# Fitting an antibody to a charged loop and its neighbouring strands

How can an antibody satisfy opposite charges and cover hydrophobic side chains within one small patch? That was the problem posed by the plasmid maintenance system killer protein of Spirosomataceae, used here as a sequence that may represent a single domain. At the site, a loop carrying lysine, arginine, aspartate, leucine and methionine lay beside strands bearing tyrosines and acids.

Target sequence: MIIEFDNDDLYNYYLGSFKGKPKFPMAVQNQFRKVVSLFQTASSFSEIKKINSLRIHPLKRDLMGYYSARINDQYRLIFELKSEENGDEVLEIIIIEDLTDYH

Starting antibody Fv: VH: QVQLLQGGAGLLKPSETLSLTCAVYGGSSDDFDLSWIRQPPGKGLEWIGEIDDEGSTIYNPSLESRISISVDTSKNQVFLRVRFVTAADTAVYFCSGDGEDGGVIVRFAIWGQGTMVTVSS VL: DIVMTQSPLSLPVTPGEPASISCRSSQSYVNRFGRQLLVWYLQKPGQAPHLLIYLASNRASGVPGRFSGSGSGTDFTLKISRVEVEDVGVYYCMQISRTQDTFGQGTKLEIK

The two are predicted to dock like this:
Amino acid sequence: MIIEFDNDDLYNYYLGSFKGKPKFPMAVQNQFRKVVSLFQTASSFSEIKKINSLRIHPLKRDLMGYYSARINDQYRLIFELKSEENGDEVLEIIIIEDLTDYH
Amino acid sequence: QVQLLQGGAGLLKPSETLSLTCAVYGGSSDDFDLSWIRQPPGKGLEWIGEIDDEGSTIYNPSLESRISISVDTSKNQVFLRVRFVTAADTAVYFCSGDGEDGGVIVRFAIWGQGTMVTVSS
Amino acid sequence: DIVMTQSPLSLPVTPGEPASISCRSSQSYVNRFGRQLLVWYLQKPGQAPHLLIYLASNRASGVPGRFSGSGSGTDFTLKISRVEVEDVGVYYCMQISRTQDTFGQGTKLEIK
Repeated sequence: MIIEFDNDDLYNYYLGSFKGKPKFPMAVQNQFRKVVSLFQTASSFSEIKKINSLRIHPLKRDLMGYYSARINDQYRLIFELKSEENGDEVLEIIIIEDLTDYH
Repeated sequence: QVQLLQGGAGLLKPSETLSLTCAVYGGSSDDFDLSWIRQPPGKGLEWIGEIDDEGSTIYNPSLESRISISVDTSKNQVFLRVRFVTAADTAVYFCSGDGEDGGVIVRFAIWGQGTMVTVSS
Repeated sequence: DIVMTQSPLSLPVTPGEPASISCRSSQSYVNRFGRQLLVWYLQKPGQAPHLLIYLASNRASGVPGRFSGSGSGTDFTLKISRVEVEDVGVYYCMQISRTQDTFGQGTKLEIK
């Protein structure tokens, strides 16, 4: 799937080019990169929803339009799914928004 | 494809309890959030409250003392109760669910057909 | 509590002409990512409402391209670039918050 970032820090973490004080333990950064790479290589959103360890679920109320995926017991990835039509094909785009601790 | 089917119209006297049912077809009542929304004749829509996929409820603060929403997962049905009705509760009552649109869960994407409820004066 | 105010309440339009419906909220509400939690519905005569626009500007599946939503803060607009006869009905905006959903009063679009 196509991956976009609405968070420059997370984009830099994904590339391994983040400069500044780390906001996340290295284990969390490594798992974040693994999950994003898994989203990138998957052919559809329905494929990644079948991965039980990610616990992908839609968010509600003030976070309508977003999903959560598990990074570890303390952190989750928040993202948006968009669909774009290209002729008869539907392209799925994941927009990475936030990496945050559980509430 | 999820569908919501409501019961027929009702006639109530003041102070009675309104009871409505929303049956879920093509899905499970515990797979998505369900709300009740009402519309007085010739007037706009008013959100009454919701029950989520875990059974937790949130109600419109102006109605909270009089309403309850519940679910029977064995019957795949959601219920609305409104106590101490008055003529002001005369409306078409809709059940509505959150649903998928382009891979996004969107508020009130699925609607029942509506149930007319009349409270006599 | 949030109050949603629509303008106009009645909108007679000649087919082929544009239409614009305003929705104003009593207070600004955005999620922590800055997205507006505003939704538009159309209720055609004798039907339940159906979804048009979500997150202020996202067109729902199957909604014709002549419909567009815009706005931020407290002021939101639904536009129809060329009104068609099947567009008649009552248009509602709705604001989602953490604790409740609030509809505007509705705008009745009619063919004159």

All structures and binding effects described here were computed, and none was measured in a laboratory. Numbering runs sequentially along each chain, without an antibody numbering scheme. Each design was made from, and compared with, the best one so far, called the template.

## Design 1: heavy-chain D98L

Heavy-chain Asp98, in CDR-H3, had no stable contact with the target. Our model suggested that D98L enhanced recognition, and this design became the template.

The leucine made no stable contact either. Elsewhere, heavy-chain Glu50 and Arg107 packed against target Arg61, and heavy-chain Val104 against target Leu81, while light-chain Arg98 lost its salt bridge to target Asp62. The benefit was probably indirect, perhaps through the shape of CDR-H3.

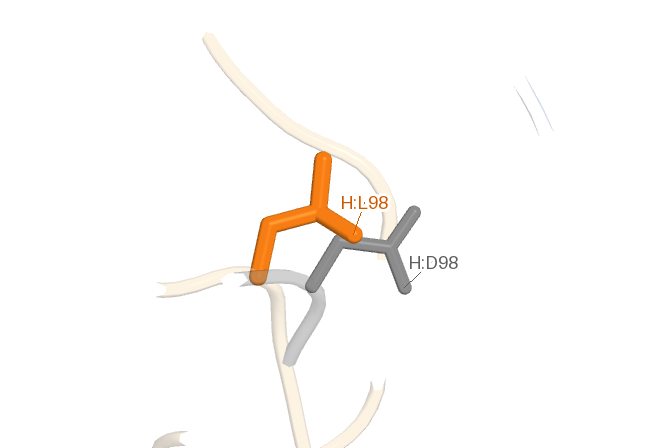
Heavy-chain D98L, with the old side chain gray and the new one orange; target residues, blue in the close-ups, are too distant to appear here. Only one of the repeated predictions is pictured each time, with dashes for its possible hydrogen bonds; some don't hold up in repeat predictions, and the text doesn't count them.

## Design 2: heavy-chain D33E/R107D, light-chain N31E

Heavy-chain Asp33 grazed target Lys60, and heavy-chain Arg107 lay against target Met64 and the like-charged Arg61. Light-chain Asn31 hydrogen-bonded to the backbone of target Asp62 and touched Leu63. The computed verdict was strongly detrimental.

The antibody could not be placed with confidence. A glutamate beside target Asp62 might have been repelled, but the replacements could not be judged separately.

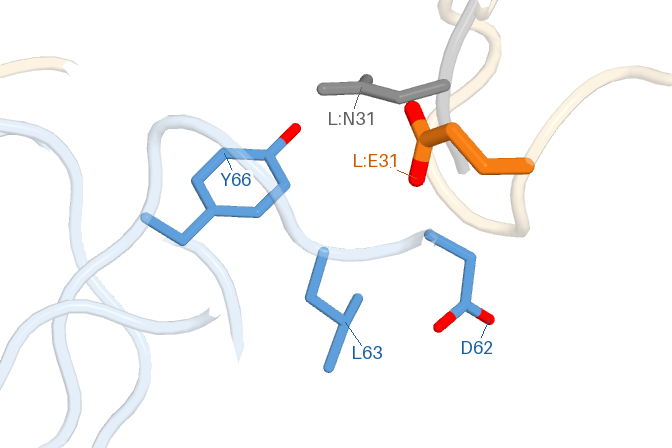
Light-chain N31E with target Asp62, Leu63 and Tyr66.

## Design 3: heavy-chain G102A

Heavy-chain Gly102 brushed target Leu81, Ser83 and Glu92. With G102A installed, the antibody was predicted to be an equivalent binder, and the template stayed.

The alanine found no lasting partner, suggesting that this position contributed little directly.

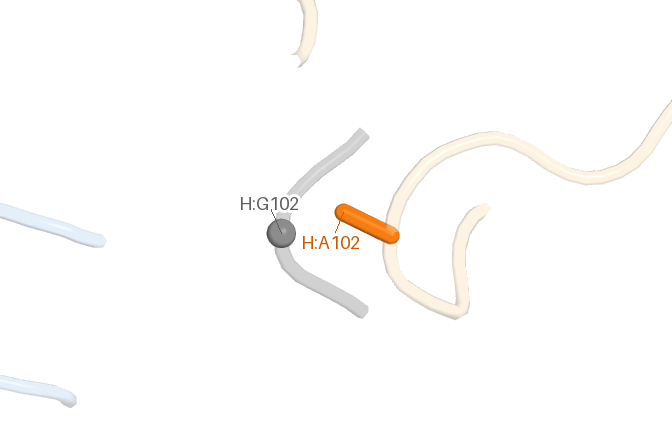
Heavy-chain G102A, with no target residue near enough to draw.

## Design 4: light-chain I96V/R98P

In CDR-L3, light-chain Ile96 packed against target Arg61 and Met64. Light-chain Arg98 touched target Asp62 and hydrogen-bonded through its backbone to Arg61. On inspection, I96V/R98P impaired predicted binding.

The valine retained Arg61 but no longer reached Met64, and the proline lost the hydrogen bond. Heavy-chain Val106 and Arg107 also left target Met64, although light-chain Val39 met it. Poorer packing or the missing bond could have explained the decline.

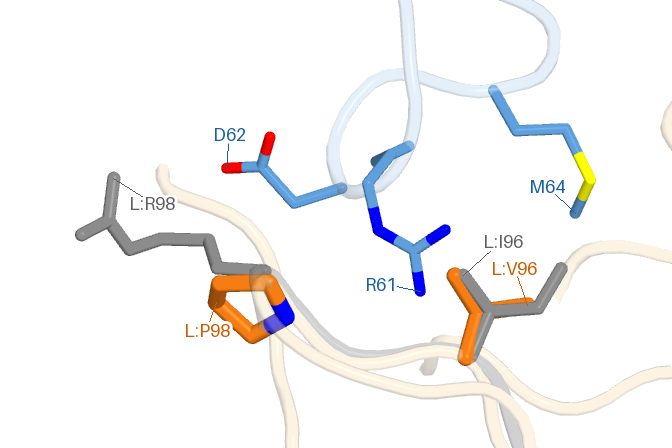
Light-chain I96V/R98P with target Arg61, Asp62 and Met64.

## Design 5: heavy-chain G103A

The backbone of heavy-chain Gly103 hydrogen-bonded to target Tyr67. Grafting G103A onto the template left its modelled grip unchanged, and the replacement was not kept.

Alanine preserved the bond and added packing against target Leu81 and Glu92. Lost heavy-chain packing on target Arg61 may have offset that gain.

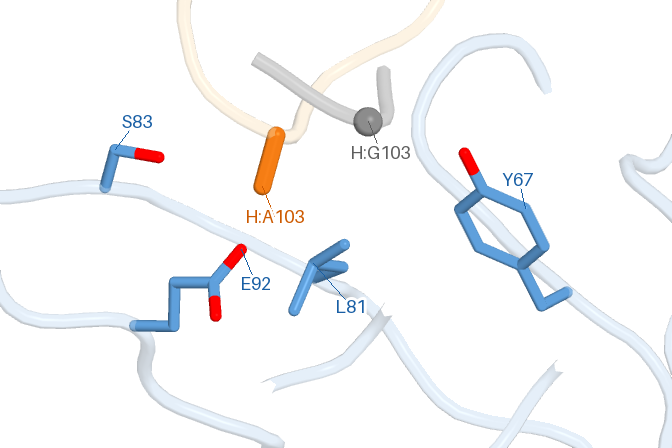
Heavy-chain G103A with target Tyr67, Leu81, Ser83 and Glu92.

## Design 6: heavy-chain D33N/R107K, light-chain I96A

Heavy-chain Asp33 lay at the edge of target Lys60, while heavy-chain Arg107 and light-chain Ile96 both contacted target Arg61 and Met64. The prediction was that binding went down.

The asparagine still grazed Lys60, but without a complementary charge. The lysine remained a positive charge near Arg61, and neither it nor the small alanine packed on Met64. Uncovering these target side chains was a plausible cost.

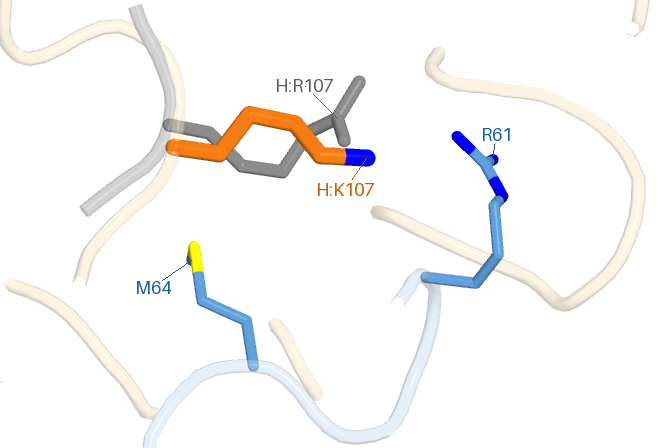
Heavy-chain R107K with target Arg61 and Met64.

## Design 7: heavy-chain I105Y, light-chain L55S

Heavy-chain Ile105 rested on target Pro58, and light-chain Leu55 on target Met64. Our model suggested that the pair had no appreciable effect on recognition, so the template stood.

The tyrosine kept Pro58 and engaged target Tyr67 through packing and a backbone hydrogen bond. The serine lost touch with the target. Either the effects cancelled or both were small.

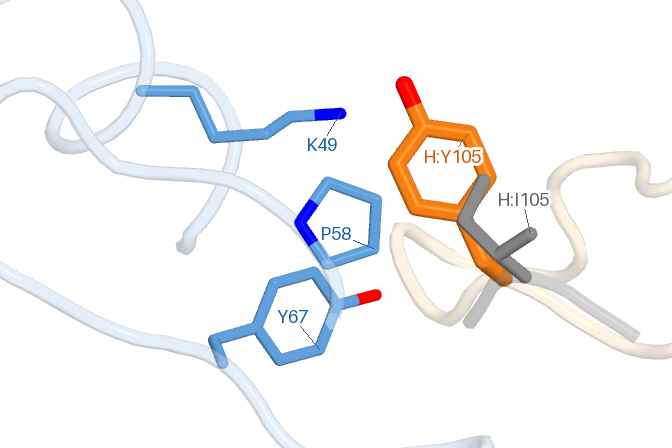
Heavy-chain I105Y with target Lys49, Pro58 and Tyr67.

## Design 8: heavy-chain D33S/G102T, light-chain R35H

Heavy-chain Asp33 and Gly102 lightly touched target Lys60 and the Leu81 region, respectively. Light-chain Arg35 lay on target Tyr66 and formed salt bridges with Glu80 and Glu97. In the calculation, this combination proved detrimental.

The serine had no stable contact, and the threonine only skimmed target Ser83. Histidine packed on and hydrogen-bonded to Tyr66 but bridged neither acid, as might be expected of a shorter, mostly neutral side chain. Several CDR-H3 contacts also disappeared, leaving the cause uncertain.

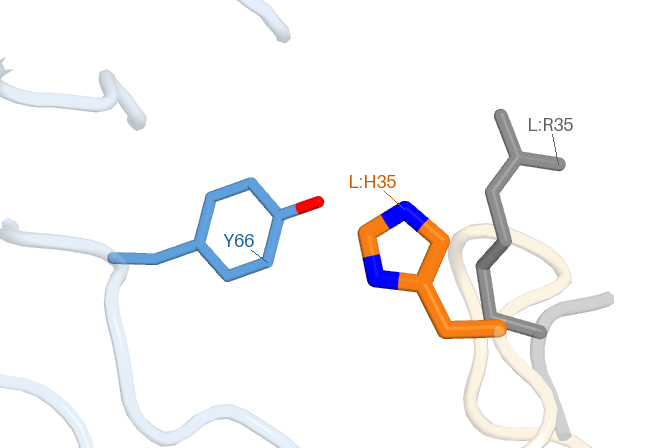
Light-chain R35H with target Tyr66, the old binder laid onto the new pose.

## Design 9: light-chain F33M/S97K/R98Q

Light-chain Phe33 sat among target Leu63, Tyr66, Ile78, Glu97 and Asp98. The backbones of light-chain Ser97 and Arg98 hydrogen-bonded to target Arg61. With these replacements installed, the antibody was expected to be a far inferior binder.

No reliable binding geometry emerged. Flexible methionine may have filled the ring's place poorly, or the new lysine may have repelled Arg61.

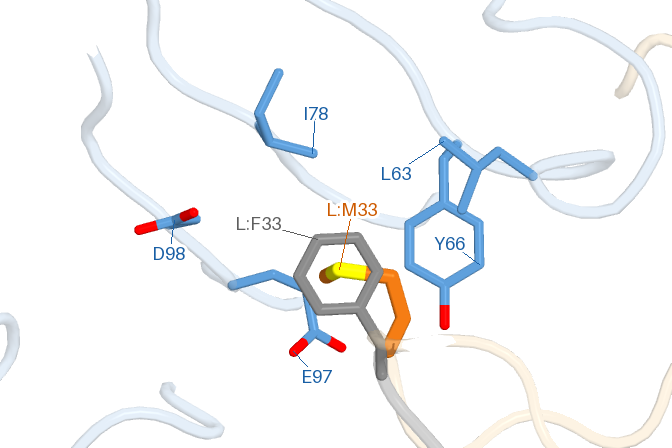
Light-chain F33M, laid onto the template's pose, with target Leu63, Tyr66, Ile78, Glu97 and Asp98.

## Design 10: heavy-chain I105E

Heavy-chain Ile105 packed against target Pro58. A look at I105E showed that predicted binding did not move, and the template was retained.

Glutamate kept that packing and added a backbone hydrogen bond to target Tyr67, as tyrosine had. Such different side chains behaving alike suggested a permissive position.

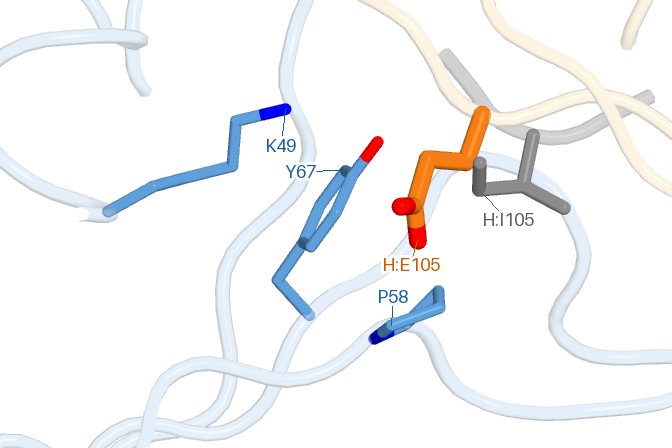
Heavy-chain I105E with target Lys49, Pro58 and Tyr67.

## Design 11: light-chain Y29L/R35I

Light-chain Tyr29 packed on and hydrogen-bonded to target Asp62, while light-chain Arg35 spanned target Tyr66, Glu80 and Glu97. Grafting Y29L/R35I onto the template greatly loosened its predicted grip.

The model could not settle on a trustworthy complex. Both replacements were purely hydrocarbon side chains, so target carboxylates were probably left without polar partners.

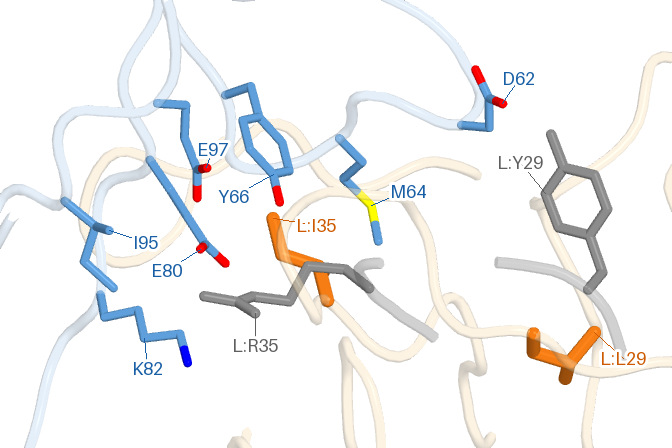
Light-chain Y29L/R35I, laid onto the template's pose, with target residues including Asp62, Tyr66, Glu80 and Glu97.

## Design 12: heavy-chain E50D, light-chain R32L/I96Y

Heavy-chain Glu50 formed a salt bridge with target Arg61, and light-chain Arg32 with target Asp98. Light-chain Ile96 lay against target Arg61 and Met64. The computed call was that binding fell sharply.

The antibody shifted on the target. The aspartate still bridged Arg61, but the leucine merely brushed target Leu63, and the tyrosine exchanged Met64 for Asp62. Heavy-chain Asp53 lost its salt bridge to target Lys60. The bulky ring may have forced the movement, although it was not tested alone.

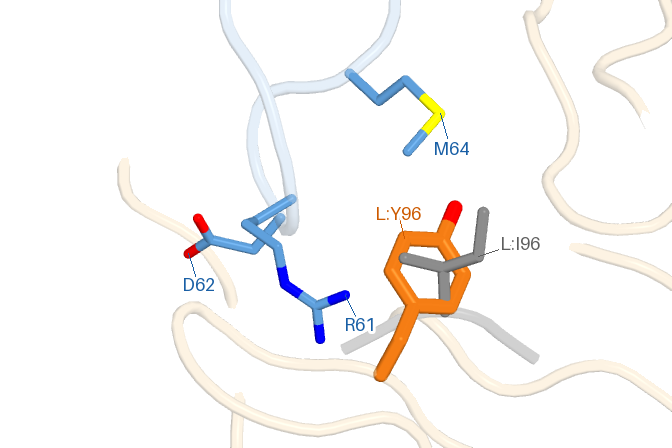
Light-chain I96Y with target Arg61, Asp62 and Met64.

## Design 13: heavy-chain D52N

Heavy-chain Asp52 formed a salt bridge with target Lys60. Our model suggested that D52N left recognition essentially unaffected, and it was not carried forward.

The neutral amide only grazed the lysine. Nearby heavy-chain Asp33 and Asp53 may have made this one charge dispensable.

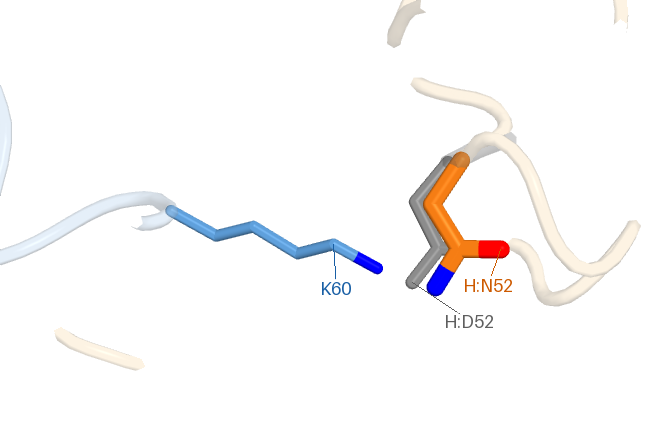
Heavy-chain D52N with target Lys60.

## Design 14: heavy-chain V104S

Heavy-chain Val104 packed against target Leu81. The predicted effect of V104S was inconsequential, and the template remained.

Serine made no stable contact, and neighbouring CDR-H3 residues released target Tyr67 and Pro58. Despite small gains elsewhere, the simplest inference was that the tip of this loop supplied little of the binding.

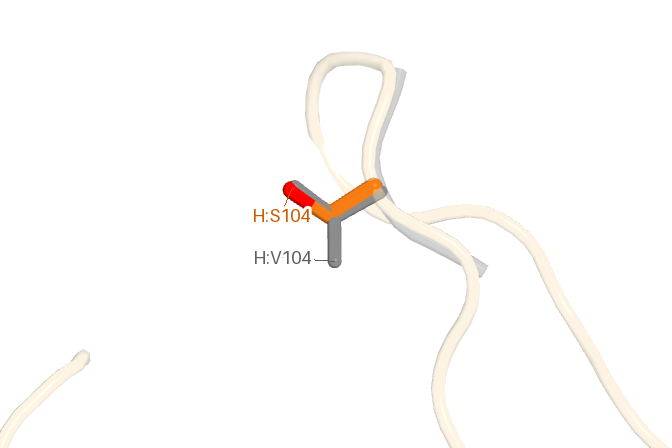
Heavy-chain V104S, the old binder laid onto the new pose, with no target residue close enough to draw.

## Design 15: light-chain R35H/I96V

Light-chain Arg35 touched target Tyr66 and paired with Glu80 and Glu97, while light-chain Ile96 covered target Arg61 and Met64. With R35H/I96V installed, the antibody was predicted to be an inferior binder.

Histidine again held Tyr66 without the salt bridges, and valine again fell short of Met64. Each had appeared in an earlier unfavorable combination, which cast suspicion on both without isolating either.

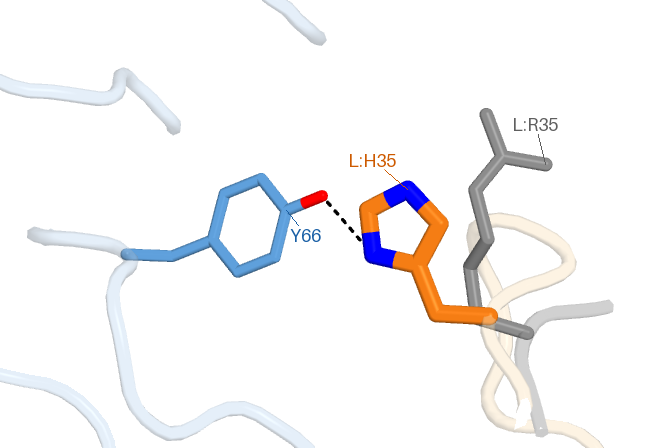
Light-chain R35H beside target Tyr66, with the old binder superposed on the new pose.

## Design 16: heavy-chain I105E, light-chain F33Y

Heavy-chain Ile105 touched target Pro58, and light-chain Phe33 packed among target Leu63, Tyr66, Ile78, Glu97 and Asp98. On examination, the pair improved predicted binding, and both entered the template.

The glutamate behaved as in design 10. The tyrosine preserved the ring's packing and added a hydrogen bond to target Asp98. Since I105E alone had been neutral, F33Y was the likely source of the gain, its hydroxyl suiting the acidic rim of a hydrophobic patch.

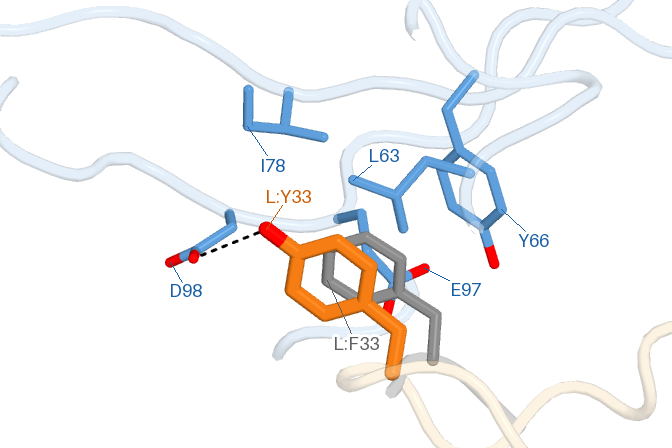
Light-chain F33Y with target Leu63, Tyr66, Ile78, Glu97 and Asp98.

## Design 17: light-chain L37T/R98P/Q100R

Light-chain Leu37 and Arg98 packed against target Asp62, and the backbone of light-chain Gln100 hydrogen-bonded to target Arg61. Grafting L37T/R98P/Q100R onto the template improved its modelled grip, and all three were carried forward.

Threonine and proline kept the Asp62 contacts, and both proline and the new arginine bonded to Arg61 through their backbones. Light-chain Val39 gained target Met64, and light-chain Tyr54 reached target Gly65 and the Leu81 backbone. A better-seated light chain may have explained the gain, but no single replacement could be credited. Proline had fared differently in design 4, so its setting apparently mattered.

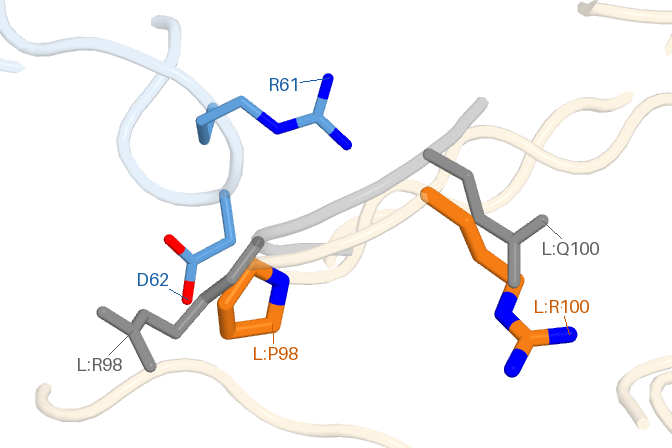
Light-chain R98P/Q100R with target Arg61 and Asp62.

## Design 18: heavy-chain E105A/R107N, light-chain N31S

Heavy-chain Glu105 rested on target Pro58, and heavy-chain Arg107 on target Arg61. Light-chain Asn31 touched target Asp62 and Leu63 and hydrogen-bonded to the Asp62 backbone. The prediction was that binding went far down, so the template stood.

Alanine kept Pro58 and formed a backbone bond with target Gly65. The new asparagine packed on target Lys60 and Met64 instead of Arg61. Serine lost both the hydrogen bond and Leu63, and the recent contacts of light-chain Tyr54 vanished. These losses apparently outweighed any relief of repulsion between the arginines.

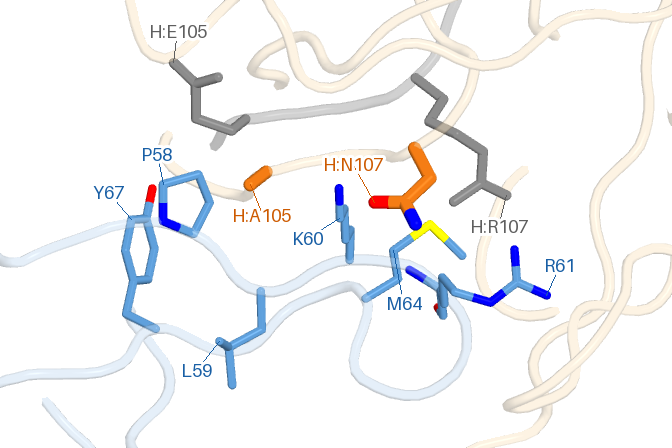
Heavy-chain E105A/R107N with target residues including Pro58, Lys60, Arg61 and Met64.

## What the predictions favor

Design 17 was the best overall, carrying heavy-chain D98L/I105E and light-chain F33Y/L37T/R98P/Q100R. It was predicted to bind far better than the starting antibody, with moderate confidence in the modelled interface.

Final sequence: VH: QVQLLQGGAGLLKPSETLSLTCAVYGGSSDDFDLSWIRQPPGKGLEWIGEIDDEGSTIYNPSLESRISISVDTSKNQVFLRVRFVTAADTAVYFCSGLGEDGGVEVRFAIWGQGTMVTVSS VL: DIVMTQSPLSLPVTPGEPASISCRSSQSYVNRYGRQTLVWYLQKPGQAPHLLIYLASNRASGVPGRFSGSGSGTDFTLKISRVEVEDVGVYYCMQISPTRDTFGQGTKLEIK

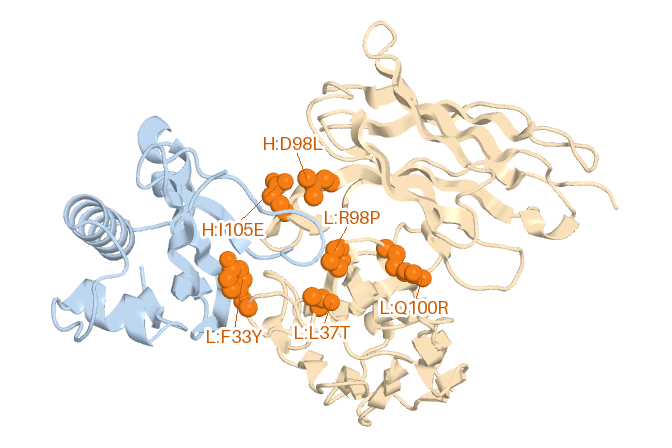
The final complex, with the target pale blue, the binder pale orange and side chains that differ from the start as orange spheres.

The predictions favored a binder that enclosed the target loop from Lys60 to Met64. Target Lys60 was met by heavy-chain aspartates 33, 52 and 53, of which Asp52 was dispensable. Target Arg61 took carboxylates from heavy-chain Glu50 and light-chain Asp101, plus hydrogen bonds from the CDR-L3 backbone. Target Asp62 was suited by the neutral donors light-chain Tyr29 and Asn31, and target Met64 by hydrophobic side chains such as light-chain Ile96.

Beside the loop, the models favored an aromatic ring with a hydroxyl at light-chain 33, covering target Leu63, Tyr66 and Ile78 while bonding to Asp98. They also favored a long cation at light-chain 35 for target Glu80. Heavy-chain positions 102 to 105 tolerated the substitutions tested singly.

The changes to avoid were inferred from combinations, so each remained tentative. The predictions disfavored shrinking or enlarging light-chain Ile96, replacing light-chain Tyr29, Asn31 or Arg35, removing the ring at light-chain 33, and altering heavy-chain Asp33 or Arg107, even though that arginine sat beside a like charge.